A binder for this site on the DUF3572 domain-containing protein from Devosiaceae faced a mixed chemical problem: covering nonpolar patches on a largely helical surface while accommodating the charged side chains among them.

Target sequence: MRDRVDTQELLAVGDACLSWLAADVNELERFMALAGYSPQRLRESVGTRALAEGLVDYFGRHEALLLAMCANAGLDVNRVMRLWHGLNPQS

Starting antibody Fv: VH: QITLKESGPTLVKPTQTLTLTCSFSGFSLSTKNLQVGWIRQPPGKALEWLALINELLGFSHTTSLKTRLTISKDTSKNQVVLTMTNMDPVDTATYYCARVRFRRPSGSLSLDIWGQGTTVTVSS VL: ELVLTQPPSVSAAPGQKVTISCSGSSSKIVRLIASWYQQLPGTAPKLLIYDSNKRPSGIPDRFSGSKSGTSATLGITGLQTGDEADYYCGTRVPRSFSVVFGGGTELTVL

Here is the predicted structure of the unmutated complex.
């Protein structure tokens, strides 16, 4: 049986994703449009598990962004991909 | 040259609302990836973060000041506005606005351009 | 809650080196990435170091920064009397867009 997703690690990785997006308003806007966040809803969601899940899912589906973010944040890509698979089980 | 300047009242009575304005020259608030923060410093004490706004989002301090602070921008006047309700003598401080930069390699924050500051005294 | 701790004061003679530490205390911080600010008497703070170890244009290379785990350090070599100031570290609060500053360090050049 697979381990359940570690909430503290998920929140930490989600924060790294959000910080990376915040440096470029155009990229932040693209995430918001795809994930269905208004500015008000995003502001209210910072620090929540739901936002962290959306961020990890967004980066997991966009390999170039994931690789760039992990390299800049000093994160292990394989660890992030394990979180992503925990949120998105095969089949 | 990019400069920031704070303006507003220098004396406020307890319970009143403080409104401070940060005015910019040398760039426009419609410029992408622009972020502005507010910081205060009570006399002889340390710097304290208050709030941040970028072109999409405004974030206030998330602790004891959260319910008292509003930050917004007025693009027609090239200004950022901080409003702080229910002023108390402990809020006496020099108030600064500063340009905030997110640094892409690490996602860290820095405040690379500061205004000169404006001193607000809260006294009856 | 994240707190940054700095020594209240440090001192050294002109021409010498001083270091100022900044230590983070929170179970949520894995790595402290600090910015450093100089506040000369009666003036607004000025950015000295960002991203732990980078200098903005116009900051002389006698100012340096480093990090180790949950700690950051500002180094100042070739001390001058004009370096007498308060020095603050700052960092982004994890999972927020707030900043926290250290309590400040008063540098005296004797």
């Amino acid at each position: 049986m697979r381990d359940r997703v570690d909430t503290q690690e998920l929140l930490a990785v989600g924060d790294a994703c959000l910080s990376w997006l915040a440096a470029d308003v155009n990229e932040l806007e693209r995430f918001m449009a795809l994930a269905g966040y208004s500015p008000q809803r995003l502001r209210e969601s910072v620090g929540t598990r739901a936002l962290a899940e959306g961020l990890v899912d967004y980066f997991g589906r966009h390999e170039a962004l994931l690789l760039a973010m992990c390299a800049n944040a000093g994160l292990d890509v394989n660890r992030v991909m394990r979180l992503w698979h925990g949120l998105n089980p095969q089949s | 040259q990019i400069t920031l300047k704070e303006s507003g009242p220098t004396l406020v009575k307890p319970t009143q609302t403080l409104t401070l304005t940060c005015s910019f020259s040398g760039f426009s608030l419609s410029t992408k990836n622009l972020q502005v923060g507010w910081i205060r410093q009570p006399p002889g004490k340390a710097l304290e973060w208050l709030a941040l706004i970028n072109e999409l989002l405004g974030f206030s301090h998330t602790t004891s000041l959260k319910t008292r602070l509003t930050i917004s921008k007025d693009t027609s006047k090239n200004q950022v506005v901080l409003t702080m309700t229910n002023m108390d003598p402990v809020d006496t401080a020099t108030y600064y606005c500063a340009r905030v930069r997110f640094r892409r390699p690490s996602g860290s924050l820095s405040l690379d351009i500061w205004g000169q500051g404006t001193t607000v005294t809260v006294s009856s | 809650e994240l707190v940054l701790t700095q020594p209240p004061s440090v001192s050294a003679a002109p021409g010498q080196k001083v270091t100022i530490s900044c230590s983070g205390s929170s179970s949520k911080i894995v790595r402290l990435i600090a910015s450093w600010y100089q506040q000369l008497p009666g003036t607004a703070p000025k950015l000295l170091i960002y991203d732990s170890n980078k200098r903005p244009s116009g900051i002389p290379d006698r100012f340096s920064g480093s990090k180790s785990g949950t700690s950051a350090t500002l180094g100042i070599t070739g001390l001058q009397t004009g370096d007498e100031a308060d020095y603050y570290c700052g960092t982004r609060v994890p999972r927020s867009f707030s900043v926290v500053f250290g309590g400040g360090t008063e540098l005296t050049v004797l």

All structures and effects on binding described here were computed, not measured. Numbering is sequential along each chain; residues marked heavy or light belong to the antibody, and all others to the target.

Trial 1 combined heavy R104K and light R92Y, and predicted binding regressed from the starting design, the first incumbent. Heavy Arg104 had rested against Trp20 and Ala23 and hydrogen-bonded to the Trp20 backbone, while light Arg92 had formed a salt bridge with Asp15 and a hydrogen bond to Ser19. Lysine lacks arginine's flat guanidinium group and tyrosine lacks its charge, so either could have been responsible. The variant could not be placed reliably.

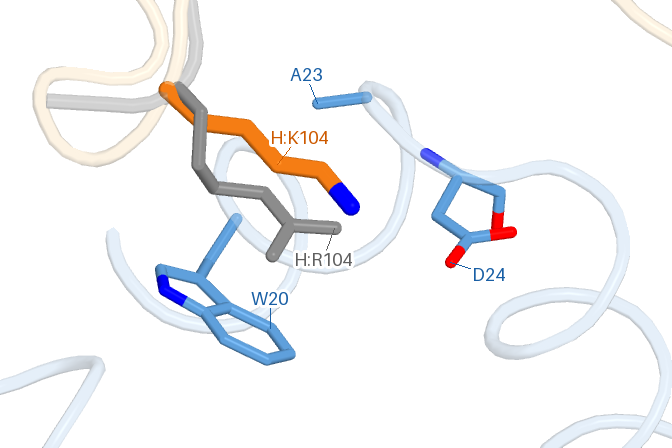
Heavy R104K overlaid on the earlier pose near Trp20, Ala23 and Asp24, with the old side chain gray, the new orange and target residues blue. Each close-up shows one of several predicted models, with close polar atoms joined by dashes; a bond that most other predictions lack is treated as absent in the text.

Trial 2 tested heavy F59D with heavy F102V, and modelled binding was on par with the incumbent, which stayed. Valine preserved the packing of heavy Phe102 against Ala22 and Ala23. Aspartate only grazed Arg43, whereas heavy Phe59 had covered Arg43 and Val46. Hydrogen bonds from heavy Asn33 and heavy Gln35 to the target backbone also disappeared, at no evident net cost.

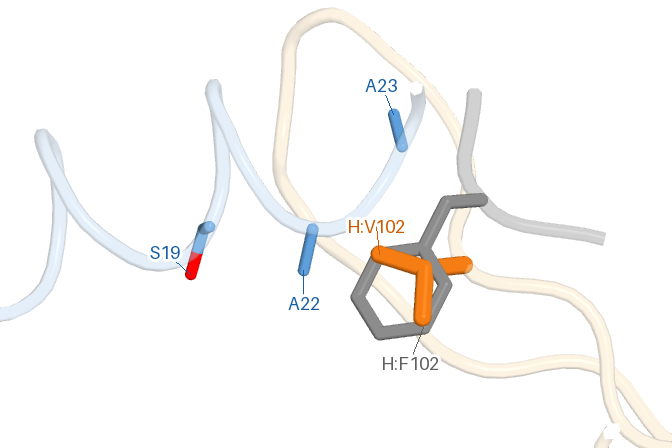
Heavy F102V beside Ser19, Ala22 and Ala23.

With heavy E55M and light S96I in trial 3, predicted binding deteriorated. Heavy Glu55 had leaned on Val25, and light Ser96 had brushed Asp15 and Val46. Branched isoleucine may have crowded that edge, but without a dependable structure neither mutation could be singled out.

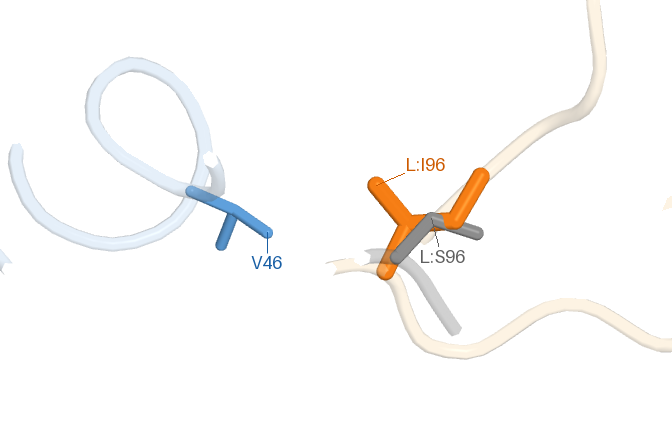
Light S96I overlaid on the earlier pose near Val46.

After heavy F59W and heavy G107P in trial 4, the modelled interface was plausibly as stable as before, and neither was kept. Tryptophan covered Arg43 and Val46 as phenylalanine had, suggesting room for a larger ring. Proline, like glycine, only skimmed the target near Ser19, and light Arg92 lost its hydrogen bond to that serine.

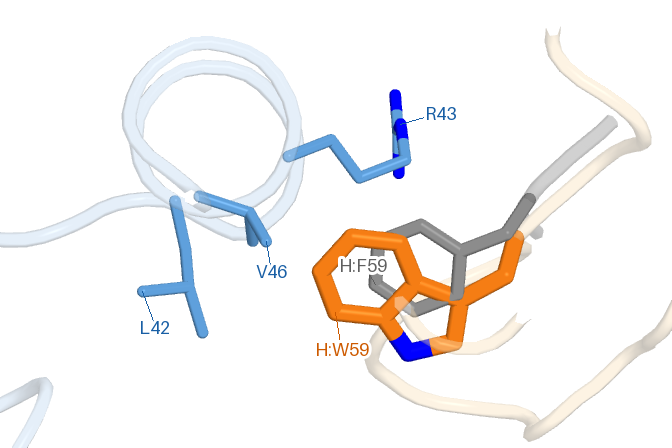
Heavy F59W beside Leu42, Arg43 and Val46.

In the presence of light R31V and light R92N, trial 5, computed binding appeared diminished. Light Arg31 had scarcely reached Ala73, so removing the charge that light Arg92 offered Asp15 was the likelier cause, although no trustworthy pose emerged.

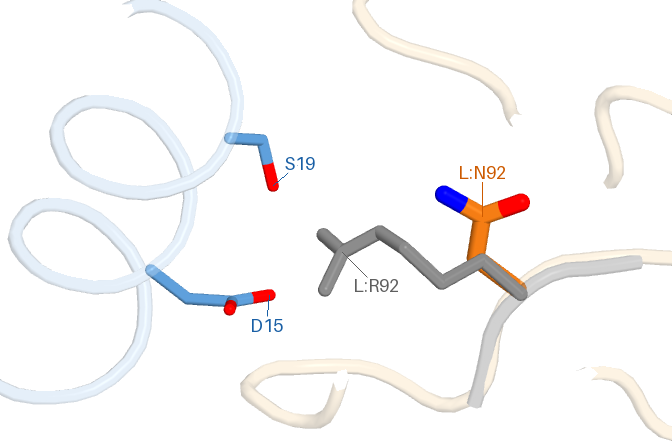
Light R92N overlaid on the earlier pose near Asp15 and Ser19.

Trial 6 set heavy E55L against the incumbent, and the predicted advantage went to the variant, which replaced it. Glutamate had lain against Val25, whereas leucine made no lasting contact, and the hydrogen bonds from heavy Asn33 and heavy Gln35 were lost. These contacts did not explain the gain. Possibly it helped to remove a carboxylate from beside a nonpolar group, since stripping water from a charge is costly.

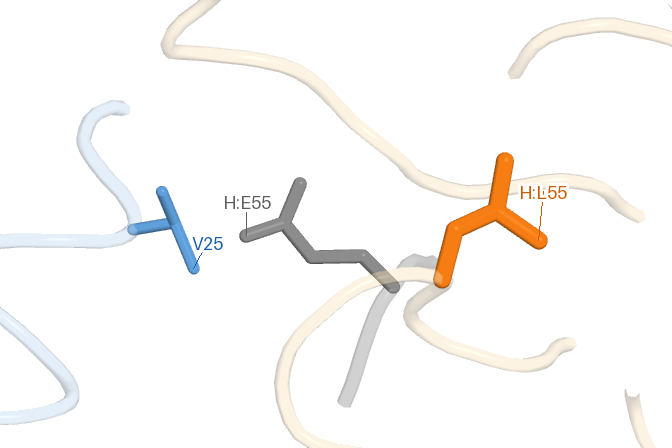
Heavy E55L beside Val25.

Trial 7, light P94L, brought a large regression in predicted binding. The proline had touched Asp15 only lightly, yet the variant had no reliable placement. Because proline restricts the backbone, it may have shaped the loop presenting light Arg92 and light Arg95 to Asp15.

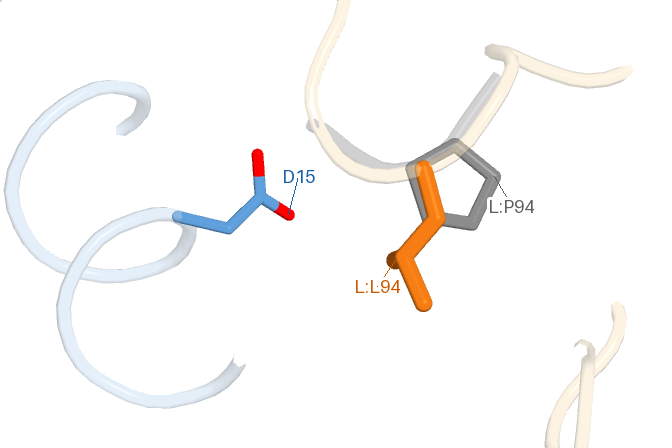
Light P94L beside Asp15.

Trial 8 tested heavy N54R, whose modelled binding was far weaker than the incumbent's. Asparagine had made only glancing contact with Val25. A long, charged arginine may not have fitted beside that nonpolar patch, though its position remained uncertain.

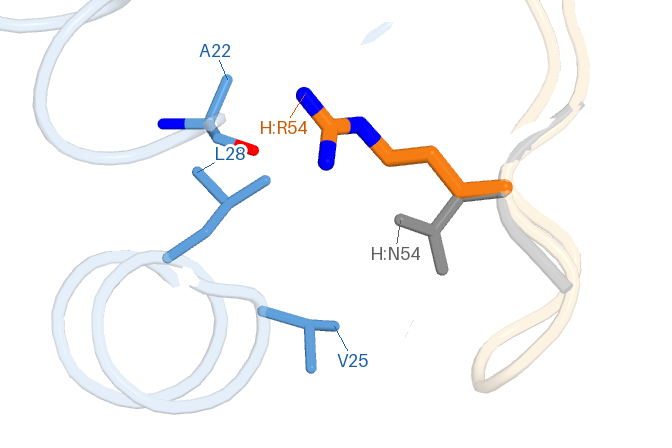
Heavy N54R overlaid on the earlier pose near Ala22, Val25 and Leu28.

With light R92N and light S96Y in trial 9, predicted binding declined, and the complex was poorly defined. The salt-bridge partner of Asp15 was again removed, while a bulky ring replaced the small serine near Val46. Every replacement of light Arg92 had accompanied a setback, but always alongside another mutation.

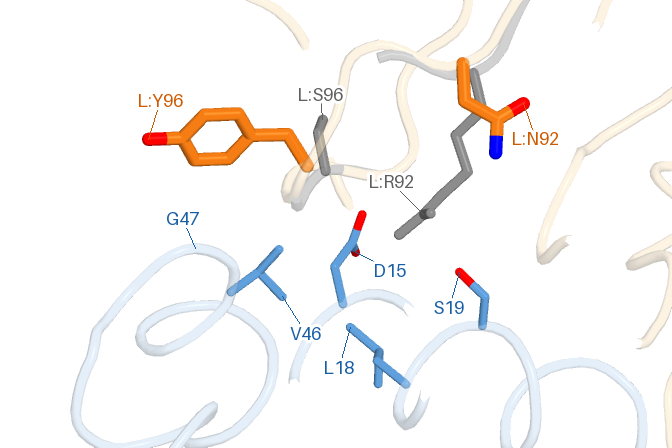
Light R92N and light S96Y overlaid on the earlier pose near Asp15, Leu18, Ser19, Val46 and Gly47.

After heavy L57Q and heavy R104S in trial 10, the modelled interface was plausibly far less stable. In the incumbent, heavy Leu57 nestled against Val25, Leu28 and Glu29, and heavy Arg104 had added a salt bridge with Glu27. Polar glutamine and short serine probably supplied neither the nonpolar packing nor the ion pair, but no firm pose was available to confirm this.

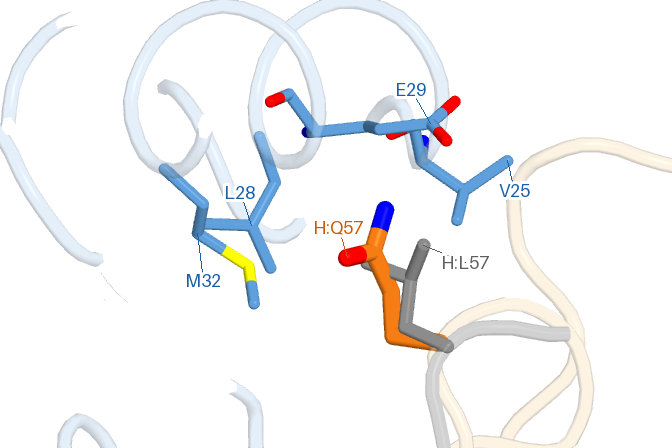
Heavy L57Q overlaid on the earlier pose near Val25, Leu28, Glu29 and Met32.

With heavy G58D and light V93I present in trial 11, computed binding appeared enhanced, and both were carried forward. Glycine had merely brushed Pro39; aspartate formed a salt bridge with Arg43, and heavy Gln35 regained its hydrogen bond to the Ala22 backbone. Light position 93 made no persistent contact before or after, so the ion pair was the more plausible explanation, though it was not tested alone.

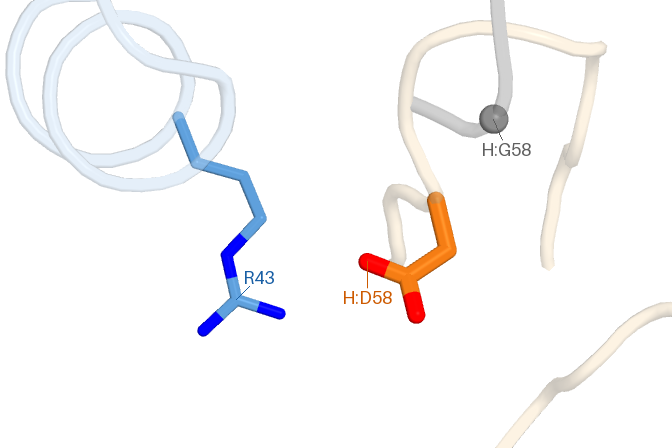
Heavy G58D near Arg43, with the earlier binder overlaid on the variant's pose.

Trial 12 set heavy K32S and heavy F59Y against the incumbent, which held the predicted advantage. Neither residue at heavy position 32 engaged the target steadily. Tyrosine gave up the packing of heavy Phe59 against Arg43 and Val46, only grazing Arg43. Aspartate had lost similar contacts in trial 2 without a net penalty, so lost packing alone was an incomplete explanation.

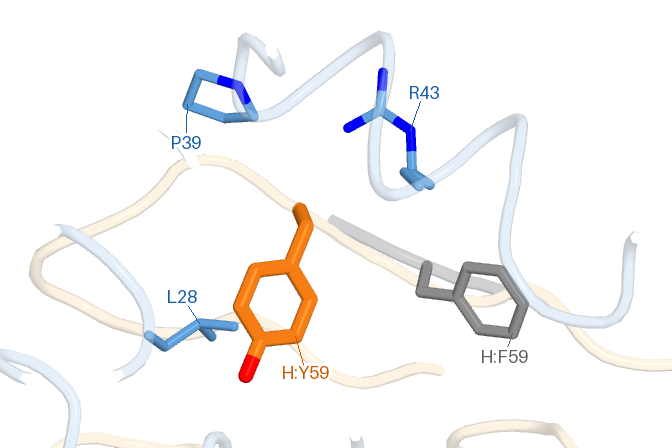
Heavy F59Y near Leu28, Pro39 and Arg43, with the earlier binder overlaid on the variant's pose.

Trial 13, heavy P105S with heavy G107S, improved predicted binding and became the incumbent. Proline's packing against Asn72 gave way to faint contacts with Asn72 and Ala73, while heavy Ser107 skimmed Asp15 and Ala16 as well as Ser19. Such marginal contacts explained little; the loop may have settled more favorably.

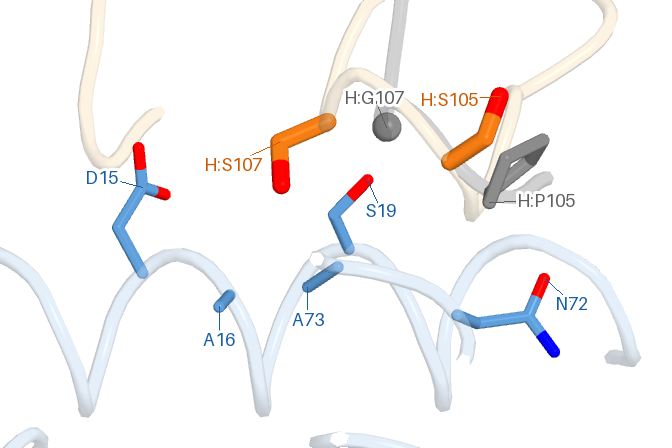
Heavy P105S and heavy G107S beside Asp15, Ala16, Ser19, Asn72 and Ala73.

Trial 14 tested heavy F102H with heavy R104P, and modelled binding was far weaker, with no dependable pose. Histidine brought polarity to a position that had covered Ala22 and Ala23. Proline could not reproduce arginine's bonds to Trp20 and Glu27, and may also have distorted the loop.

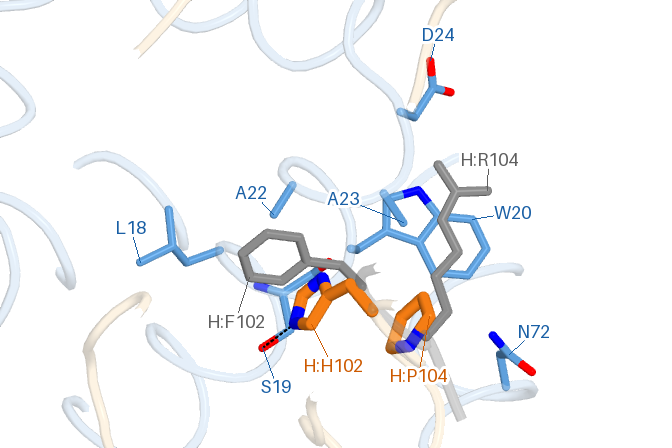
Heavy R104P and heavy F102H near target residues including Trp20, Ala22 and Ala23.

With heavy S105T and light R95S in trial 15, predicted binding deteriorated. Threonine kept serine's faint contacts. Light Ser95 retained the backbone hydrogen bonds to Asp15 and Gly47 but lost arginine's packing against Leu11 and Asp15, suggesting that the long side chain mattered.

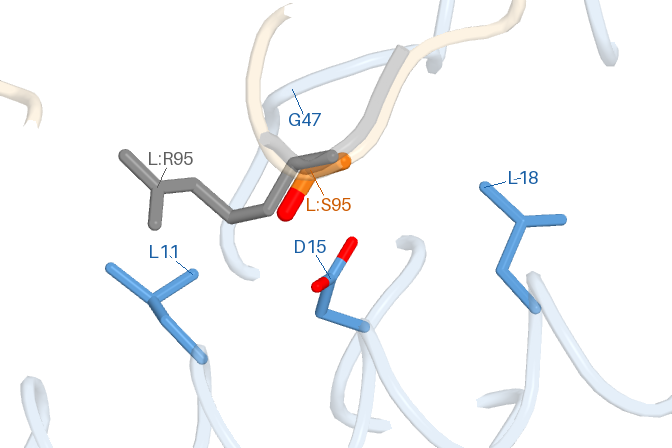
Light R95S beside Leu11, Asp15, Leu18 and Gly47.

The best design was therefore that of trial 13, carrying heavy E55L, G58D, P105S and G107S with light V93I. It was predicted to bind far better than the start, through a confidently modelled interface.

Final sequence: VH: QITLKESGPTLVKPTQTLTLTCSFSGFSLSTKNLQVGWIRQPPGKALEWLALINLLLDFSHTTSLKTRLTISKDTSKNQVVLTMTNMDPVDTATYYCARVRFRRSSSSLSLDIWGQGTTVTVSS VL: ELVLTQPPSVSAAPGQKVTISCSGSSSKIVRLIASWYQQLPGTAPKLLIYDSNKRPSGIPDRFSGSKSGTSATLGITGLQTGDEADYYCGTRIPRSFSVVFGGGTELTVL

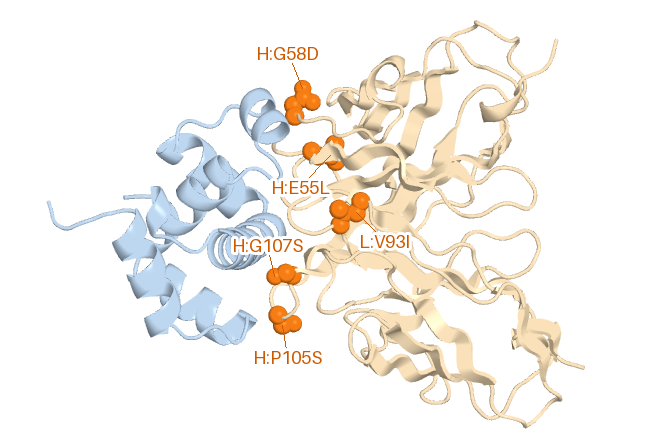
The final complex, with the target pale blue, the binder pale orange and side chains differing from the start as orange spheres.

For this target, the predictions favored arginines facing the acidic residues: heavy Arg104 at Glu27 and Trp20, light Arg92 at Asp15, and light Arg95 along Leu11 and Asp15. They favored nonpolar cover from heavy Leu57 over Val25, Leu28 and Met32, and from heavy Phe102 over Ala22 and Ala23. Heavy Phe59, a more tolerant position, ended against Pro39 and Leu42, while the untested light Phe97 covered Leu18, Leu28 and Val46. Leucine was preferred to glutamate at heavy 55. Paired mutations supported serines at heavy 105 and 107 and aspartate at heavy 58, although its salt bridge was not among the final contacts. The clearest things to avoid were arginine at heavy 54 and leucine in place of light Pro94, followed, on paired evidence, by removing those interface arginines or making heavy 57 or 102 polar.